# Side-chain changes in a minibinder against a diguanylate cyclase

The target was a bacterial diguanylate cyclase.

Target sequence: MIDIDHFKIINDKWGHPTGDRVIQELTRAMLSVVRSQDVVGRLGGEEFIVILPETDQAGTKVIAERIRNFVQNDVMTIAENGNTITFTVSVGTATLLDPQDSFDSLSSCADKALYEAKSRGRNCVVTT

Starting binder sequence: SNYYREEETFWYNGKEFYAILTIDGDDVSVTFDLKNATDEEREKLELVARLVRDLFKYRLRLQ

Predicted starting complex, target first:
């Protein structure tokens, strides 16, 4: 689970067309990091889900941190007045550790981790 | 009337896929438009739909 940090502030300060460009740049960034077998989804305005088939917890952490770091350091868009807009994301991850584990808890664990990432000051990856 | 309906976009296998998320009271459904999906893509997206449905069911219980 991935959420854009302070997205409402971006829309309020720079307008909705700029917020839409932030969404587009985040989407491009995630698609450049993940593989073709991975699934990226946008859930509502500023929230994203990434599904990594056949990936253990360590691999999931690596991909999640790669996305966060790439967004922080390499991703930007330009406001209508020419100012550069940068942003960060918070990431929560969960992984099936045992093939016998239920899928039912996977989504809730990732969502809990995302909430914790925001509580810890944003711009971080939390795994539960 | 606790009704919510949104189109969600997914990227998989170099393609875009669209789903409708519907929340009607306690009922959550996620339905992909599978018009352009291969059999393999359909199987993957049905799993994705279950994960998204479970997420929003979980969130409803927190309210």
């Amino acid at each position: 689970m991935i959420d854009i940090d302070h997205f409402k502030i971006i829309n309020d300060k720079w307008g909705h067309p700029t917020g839409d460009r932030v969404i587009q740049e985040l989407t491009r960034a995630m698609l450049s990091v993940v593989r073709s077998q991975d699934v990226v989804g946008r859930l509502g305005g500023e929230e994203f889900i990434v599904i990594l088939p056949e990936t253990d917890q360590a691999g999931t952490k690596v991909i999640a941190e790669r996305i966060r770091n790439f967004v922080q350091n390499d991703v930007m868009t330009i406001a209508e007045n020419g100012n550069t807009i940068t942003f960060t994301v918070s990431v929560g991850t969960a992984t099936l550790l045992d093939p016998q584990d239920s899928f039912d808890s996977l989504s809730s664990c990732a969502d809990k981790a995302l909430y914790e990432a925001k509580s810890r000051g944003r711009n971080c990856v939390v795994t539960t | 009337s606790n009704y919510y309906r949104e189109e969600e976009t997914f990227w998989y296998n170099g393609k875009e896929f669209y789903a409708i998320l519907t929340i009607d009271g306690d009922d959550v459904s996620v339905t992909f438009d599978l018009k352009n999906a291969t059999d393999e893509e359909r199987e993957k997206l049905e799993l994705v739909a279950r994960l998204v449905r479970d997420l929003f069911k979980y969130r409803l219980r927190l309210q």

All structures and outcomes were computed rather than measured, with gains and losses in binding reflecting how a structure prediction model scored each mutant's interface.

## D54→A

The change D54→A, in the binder's first helix, left predicted binding about the same. The aspartate had sat near another negative charge, target D104, whereas alanine rested against target F103 and D104. Relieving the apparent repulsion brought no clear benefit, and the starting design remained the running best.

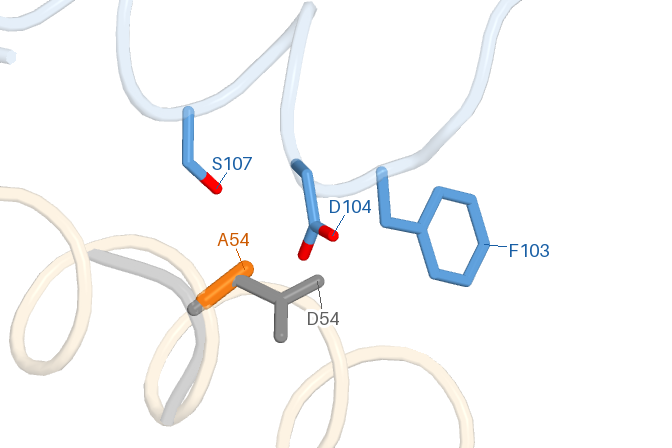
D54→A beside target F103, D104 and S107, with the old side chain gray, the new one orange and target residues blue. Dashes in these pictures mark polar contacts in a single prediction; the text counts only contacts that most of the models share.

## R50→E

The mutant R50→E, one helical turn earlier, also scored about level with the running best. Arginine had made no consistent contact with the target, while glutamate lay against target F103. The added contact made no evident difference, and the change was not kept.

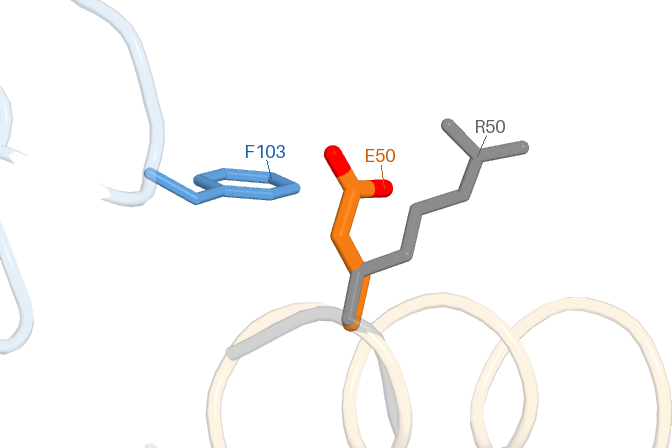
R50→E next to target F103.

## E6→Q + K44→M

Together, E6→Q + K44→M gave a predicted gain and became the running best. In the binder's first strand, E6 had lacked a lasting partner, and Q6 only grazed target L43 and G44. In the helix, methionine preserved the lysine's contact with target V39 and also reached P53. An uncharged, flexible side chain plausibly suited these nonpolar residues better, but neither change was tested alone, so the gain belonged to the pair.

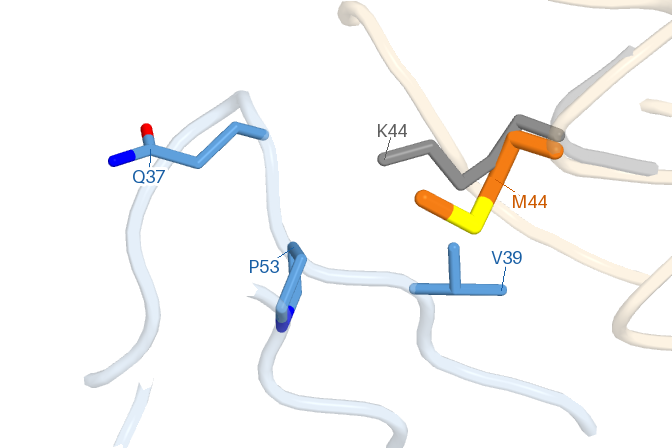
K44→M with target Q37, V39 and P53.

## R50→W

With R50→W, the score was essentially unchanged. In the new running best, binder R50 already leaned on target F103, and tryptophan touched both F103 and D104. The large aromatic ring offered no clear advantage, so arginine stayed.

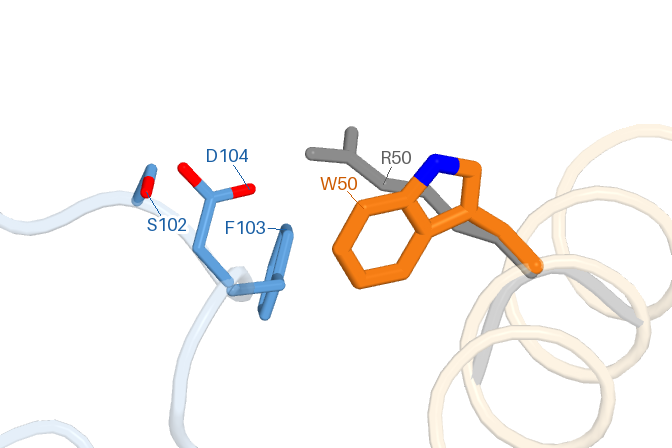
R50→W near target S102, F103 and D104.

## L55→G

The helix mutant L55→G was a poorer predicted binder than the running best. Leucine had fitted against target M1 and D111, while glycine merely brushed target S107. Removing the side chain probably left this surface uncovered, and glycine may also have weakened the helix.

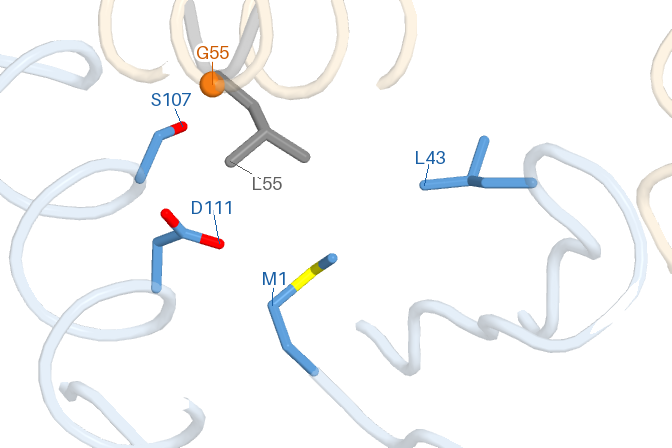
L55→G among target M1, L43, S107 and D111.

## L55→M

At the same position, L55→M was likewise inferior by the score. Methionine retained target M1 and reached L43 and S107, but gave up D111, and binder L51 lost its contact with target L106. Hydrophobic character alone therefore seemed insufficient. The branched, less flexible leucine may have fitted better, and it was retained.

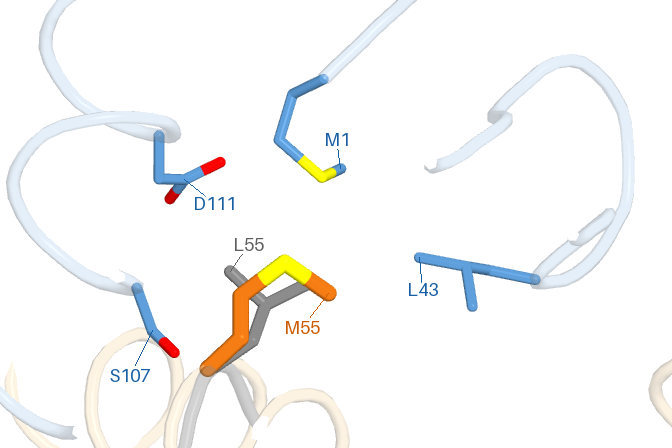
L55→M among target M1, L43, S107 and D111.

## E8→Q

The first-strand change E8→Q proved superior by the score and joined Q6 and M44 in the running best. Glutamate had rested on target L43. Glutamine kept that contact and added a hydrogen bond to the same residue's backbone, while binder Q6 settled against target G44. An amide is about the size of a carboxylate but is neutral and can donate hydrogen bonds, which probably suited a site combining a nonpolar side chain with accessible backbone.

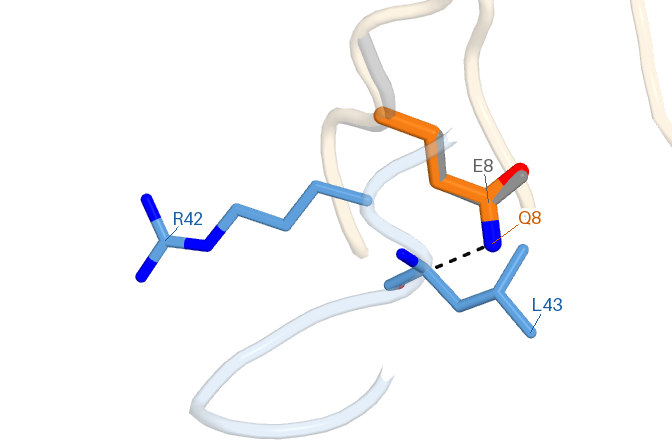
E8→Q alongside target R42 and L43.

## Q8→R

A predicted loss followed from Q8→R. Arginine reproduced both of the glutamine's interactions with target L43, including the backbone hydrogen bond, so that bond alone did not explain the preference. However, binder Q6 lost its packing against target G44, and binder F10 parted from target L43. The longer, charged side chain may have unsettled its neighbours along the strand.

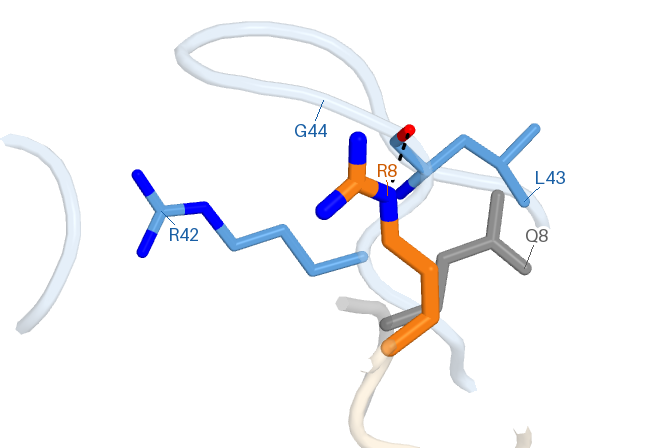
Q8→R alongside target R42, L43 and G44.

## Y18→T

In the binder's second strand, Y18→T made no appreciable difference to the score and was not carried forward. Neither residue engaged the target consistently, as expected of a position outside the interface.

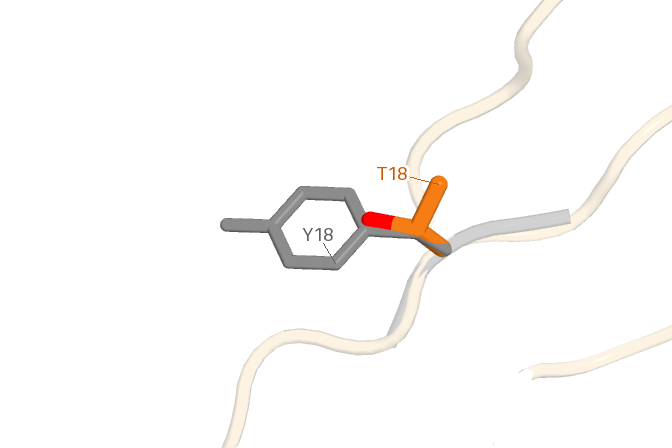
Y18→T, with no target residue near enough to be shown.

## D54→A in the Q6, Q8, M44 background

Applied to the current running best, D54→A was again neutral by the score. Alanine touched target D104 and removed the close pairing of like charges, but the salt bridge that binder R50 had by now formed with D104 disappeared. The two effects may have offset each other, although the earlier neutral result suggested that the repulsion simply cost little. Aspartate stayed.

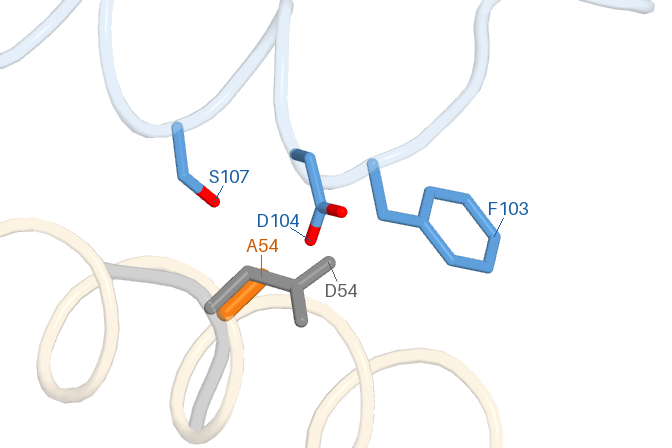
D54→A in the later background, with target F103, D104 and S107.

## Q6→K + Y58→R

The double mutant Q6→K + Y58→R was inferior to the running best by the score. Where glutamine had sat against target G44, lysine only skimmed L43 and G44. Near the end of the binder helix, tyrosine had spanned target S108, D111 and K112, whereas arginine engaged only S108, though with a hydrogen bond.

Binder R50 also lost its salt bridge, and binder L51 its links to target L106 and S107. New contacts from binder L55 and F56 apparently did not compensate. Loss of the broad aromatic surface was a plausible cause, but its effect could not be separated from that of the lysine.

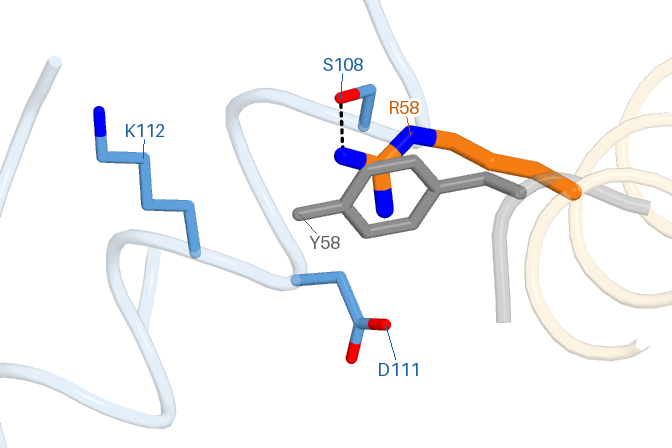
Y58→R facing target S108, D111 and K112.

## Y12→L + Y58→L

Combining Y12→L + Y58→L produced a predicted loss. In the binder's first strand, L12 preserved the tyrosine's contacts with target Q37 and V39. In the helix, L58 held target S108 but no longer reached D111 or K112. The binder's R50 salt bridge and the contact of L51 with target L106 were lost again. The contacts pointed toward position 58, although a contribution from position 12 could not be excluded.

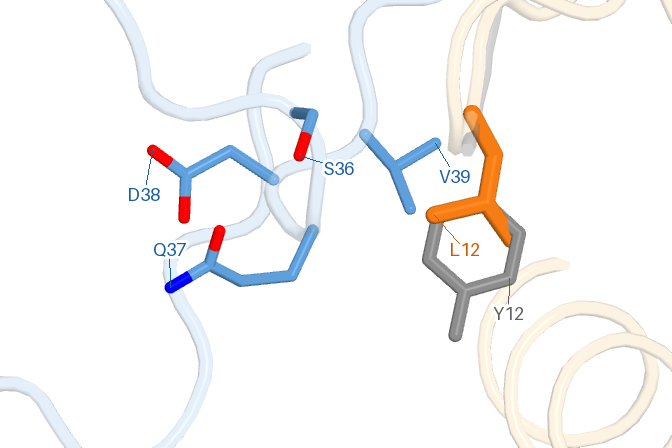
Y12→L beside target S36, Q37, D38 and V39.

## Q8→I

The change Q8→I made a poorer predicted binder. Isoleucine still lay against target L43, but its side chain could not form the backbone hydrogen bond. As with arginine, packing was lost between binder Q6 and target G44, and between binder F10 and target L43, although F10 picked up V39. Glutamine thus outscored acidic, basic and nonpolar alternatives, perhaps because it alone supplied that hydrogen bond while leaving its neighbours well seated.

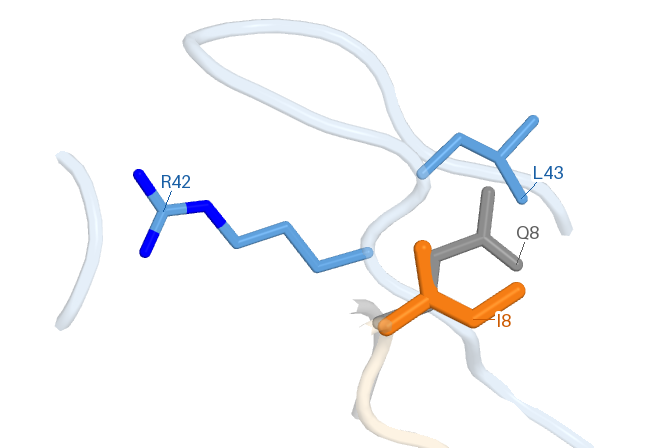
Q8→I alongside target R42 and L43.

## V48→Y

By the score, the helix mutant V48→Y was inferior to the running best. Valine had nestled against target V39 and I51, while tyrosine contacted I49 and I51. Binder F10 exchanged target G41 and L43 for V39, and binder L51 lost target F103. These shifts suggested that the ring was too bulky for a site where the binder's strand and helix met the target together.

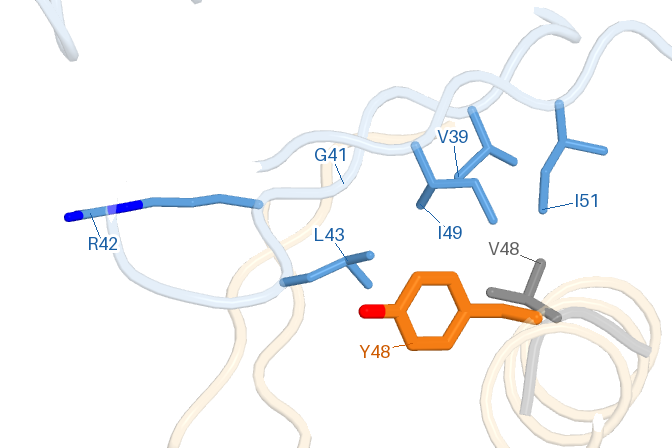
V48→Y amid target V39, G41, R42, L43, I49 and I51.

## D54→H + Y58→N

The pair D54→H + Y58→N led to a predicted loss. Histidine replaced the like-charge pairing with contacts to target F103 and D104, including a hydrogen bond to the latter. Asparagine bonded to the backbone of target D104 but abandoned the tyrosine's contacts with S108, D111 and K112. Binder R50 lost its salt bridge, and binder L51 its backbone hydrogen bond to target S107. Every mutant lacking Y58 had scored lower, which implicated the tyrosine, though each also carried a second change.

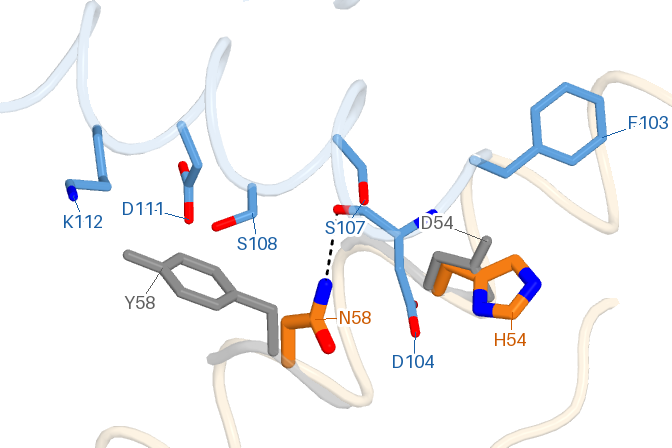
D54→H + Y58→N with target F103, D104, S107, S108, D111 and K112.

## L51→Q + R59→K

The mutant L51→Q + R59→K, with both changes in the helix, was a poorer predicted binder. Lysine maintained the arginine's salt bridges to target E47 and D111. Glutamine hydrogen-bonded to target S107 but gave up the leucine's nonpolar contacts with target I51, F103 and L106, and binder R50 disengaged from target F103 and D104. Lost hydrophobic packing was the likelier explanation, although neither change was isolated.

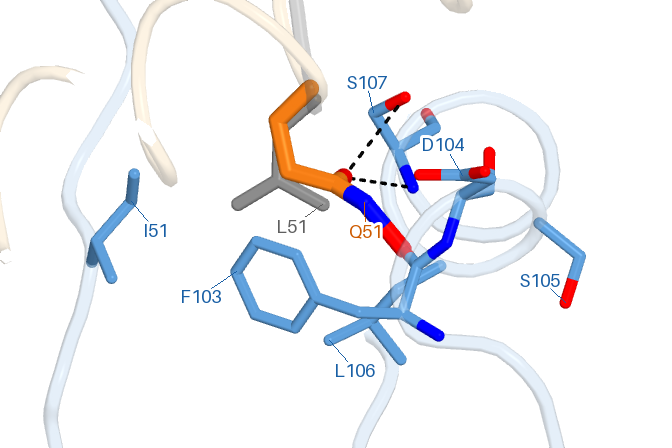
L51→Q surrounded by target I51, F103, D104, S105, L106 and S107.

## The final design: E6→Q + E8→Q + K44→M

The best design overall carried E6→Q + E8→Q + K44→M and was far superior to the starting binder by the score. Its interface was predicted with confidence.

Final binder sequence: SNYYRQEQTFWYNGKEFYAILTIDGDDVSVTFDLKNATDEEREMLELVARLVRDLFKYRLRLQ

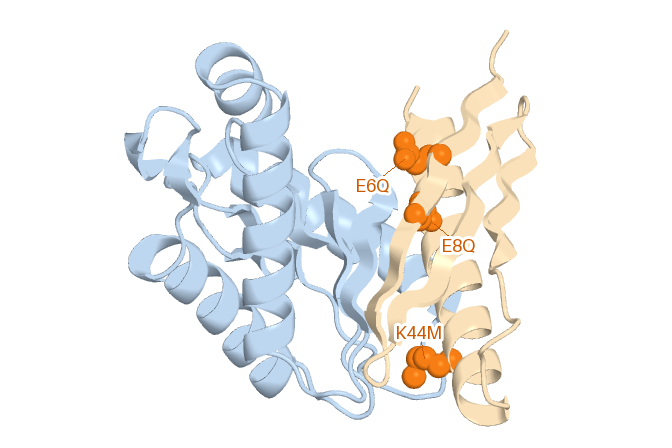
The whole final complex, with the target pale blue, the binder pale orange and the side chains from E6→Q + E8→Q + K44→M as orange spheres.

## What this target wants from a binder

The predictions favored a binder that presented a strand and a helix together. Binder T9, W11 and the adjoining loop residue N13 paired through their backbones with target R42, V40 and S36, respectively. The binder's aromatic F10, W11 and Y12 covered the surrounding surface, with W11 reaching target T27 and L31, although none was changed alone. At binder position 8, the preference was for a neutral amide able to bond to the backbone of target L43. Glutamine at 6 and methionine at 44 were favored as a pair.

Along the binder helix, the predictions favored closely fitting nonpolar side chains: a small valine at 48 against target V39 and I51, and leucine at 55 against M1 and D111. Double mutants gave less direct support for leucine at 51, against target I51, F103 and L106, and for tyrosine at 58, across S108, D111 and K112. A positive residue at 59 paired with target E47 and D111, while binder positions 18, 50 and 54 tolerated the single changes tried.

The predictions argued against glutamate, arginine or isoleucine at 8, a bulky ring at 48, and glycine or methionine at 55. More tentatively, they disfavored trading the packing of binder L51 or Y58 for extra hydrogen bonds.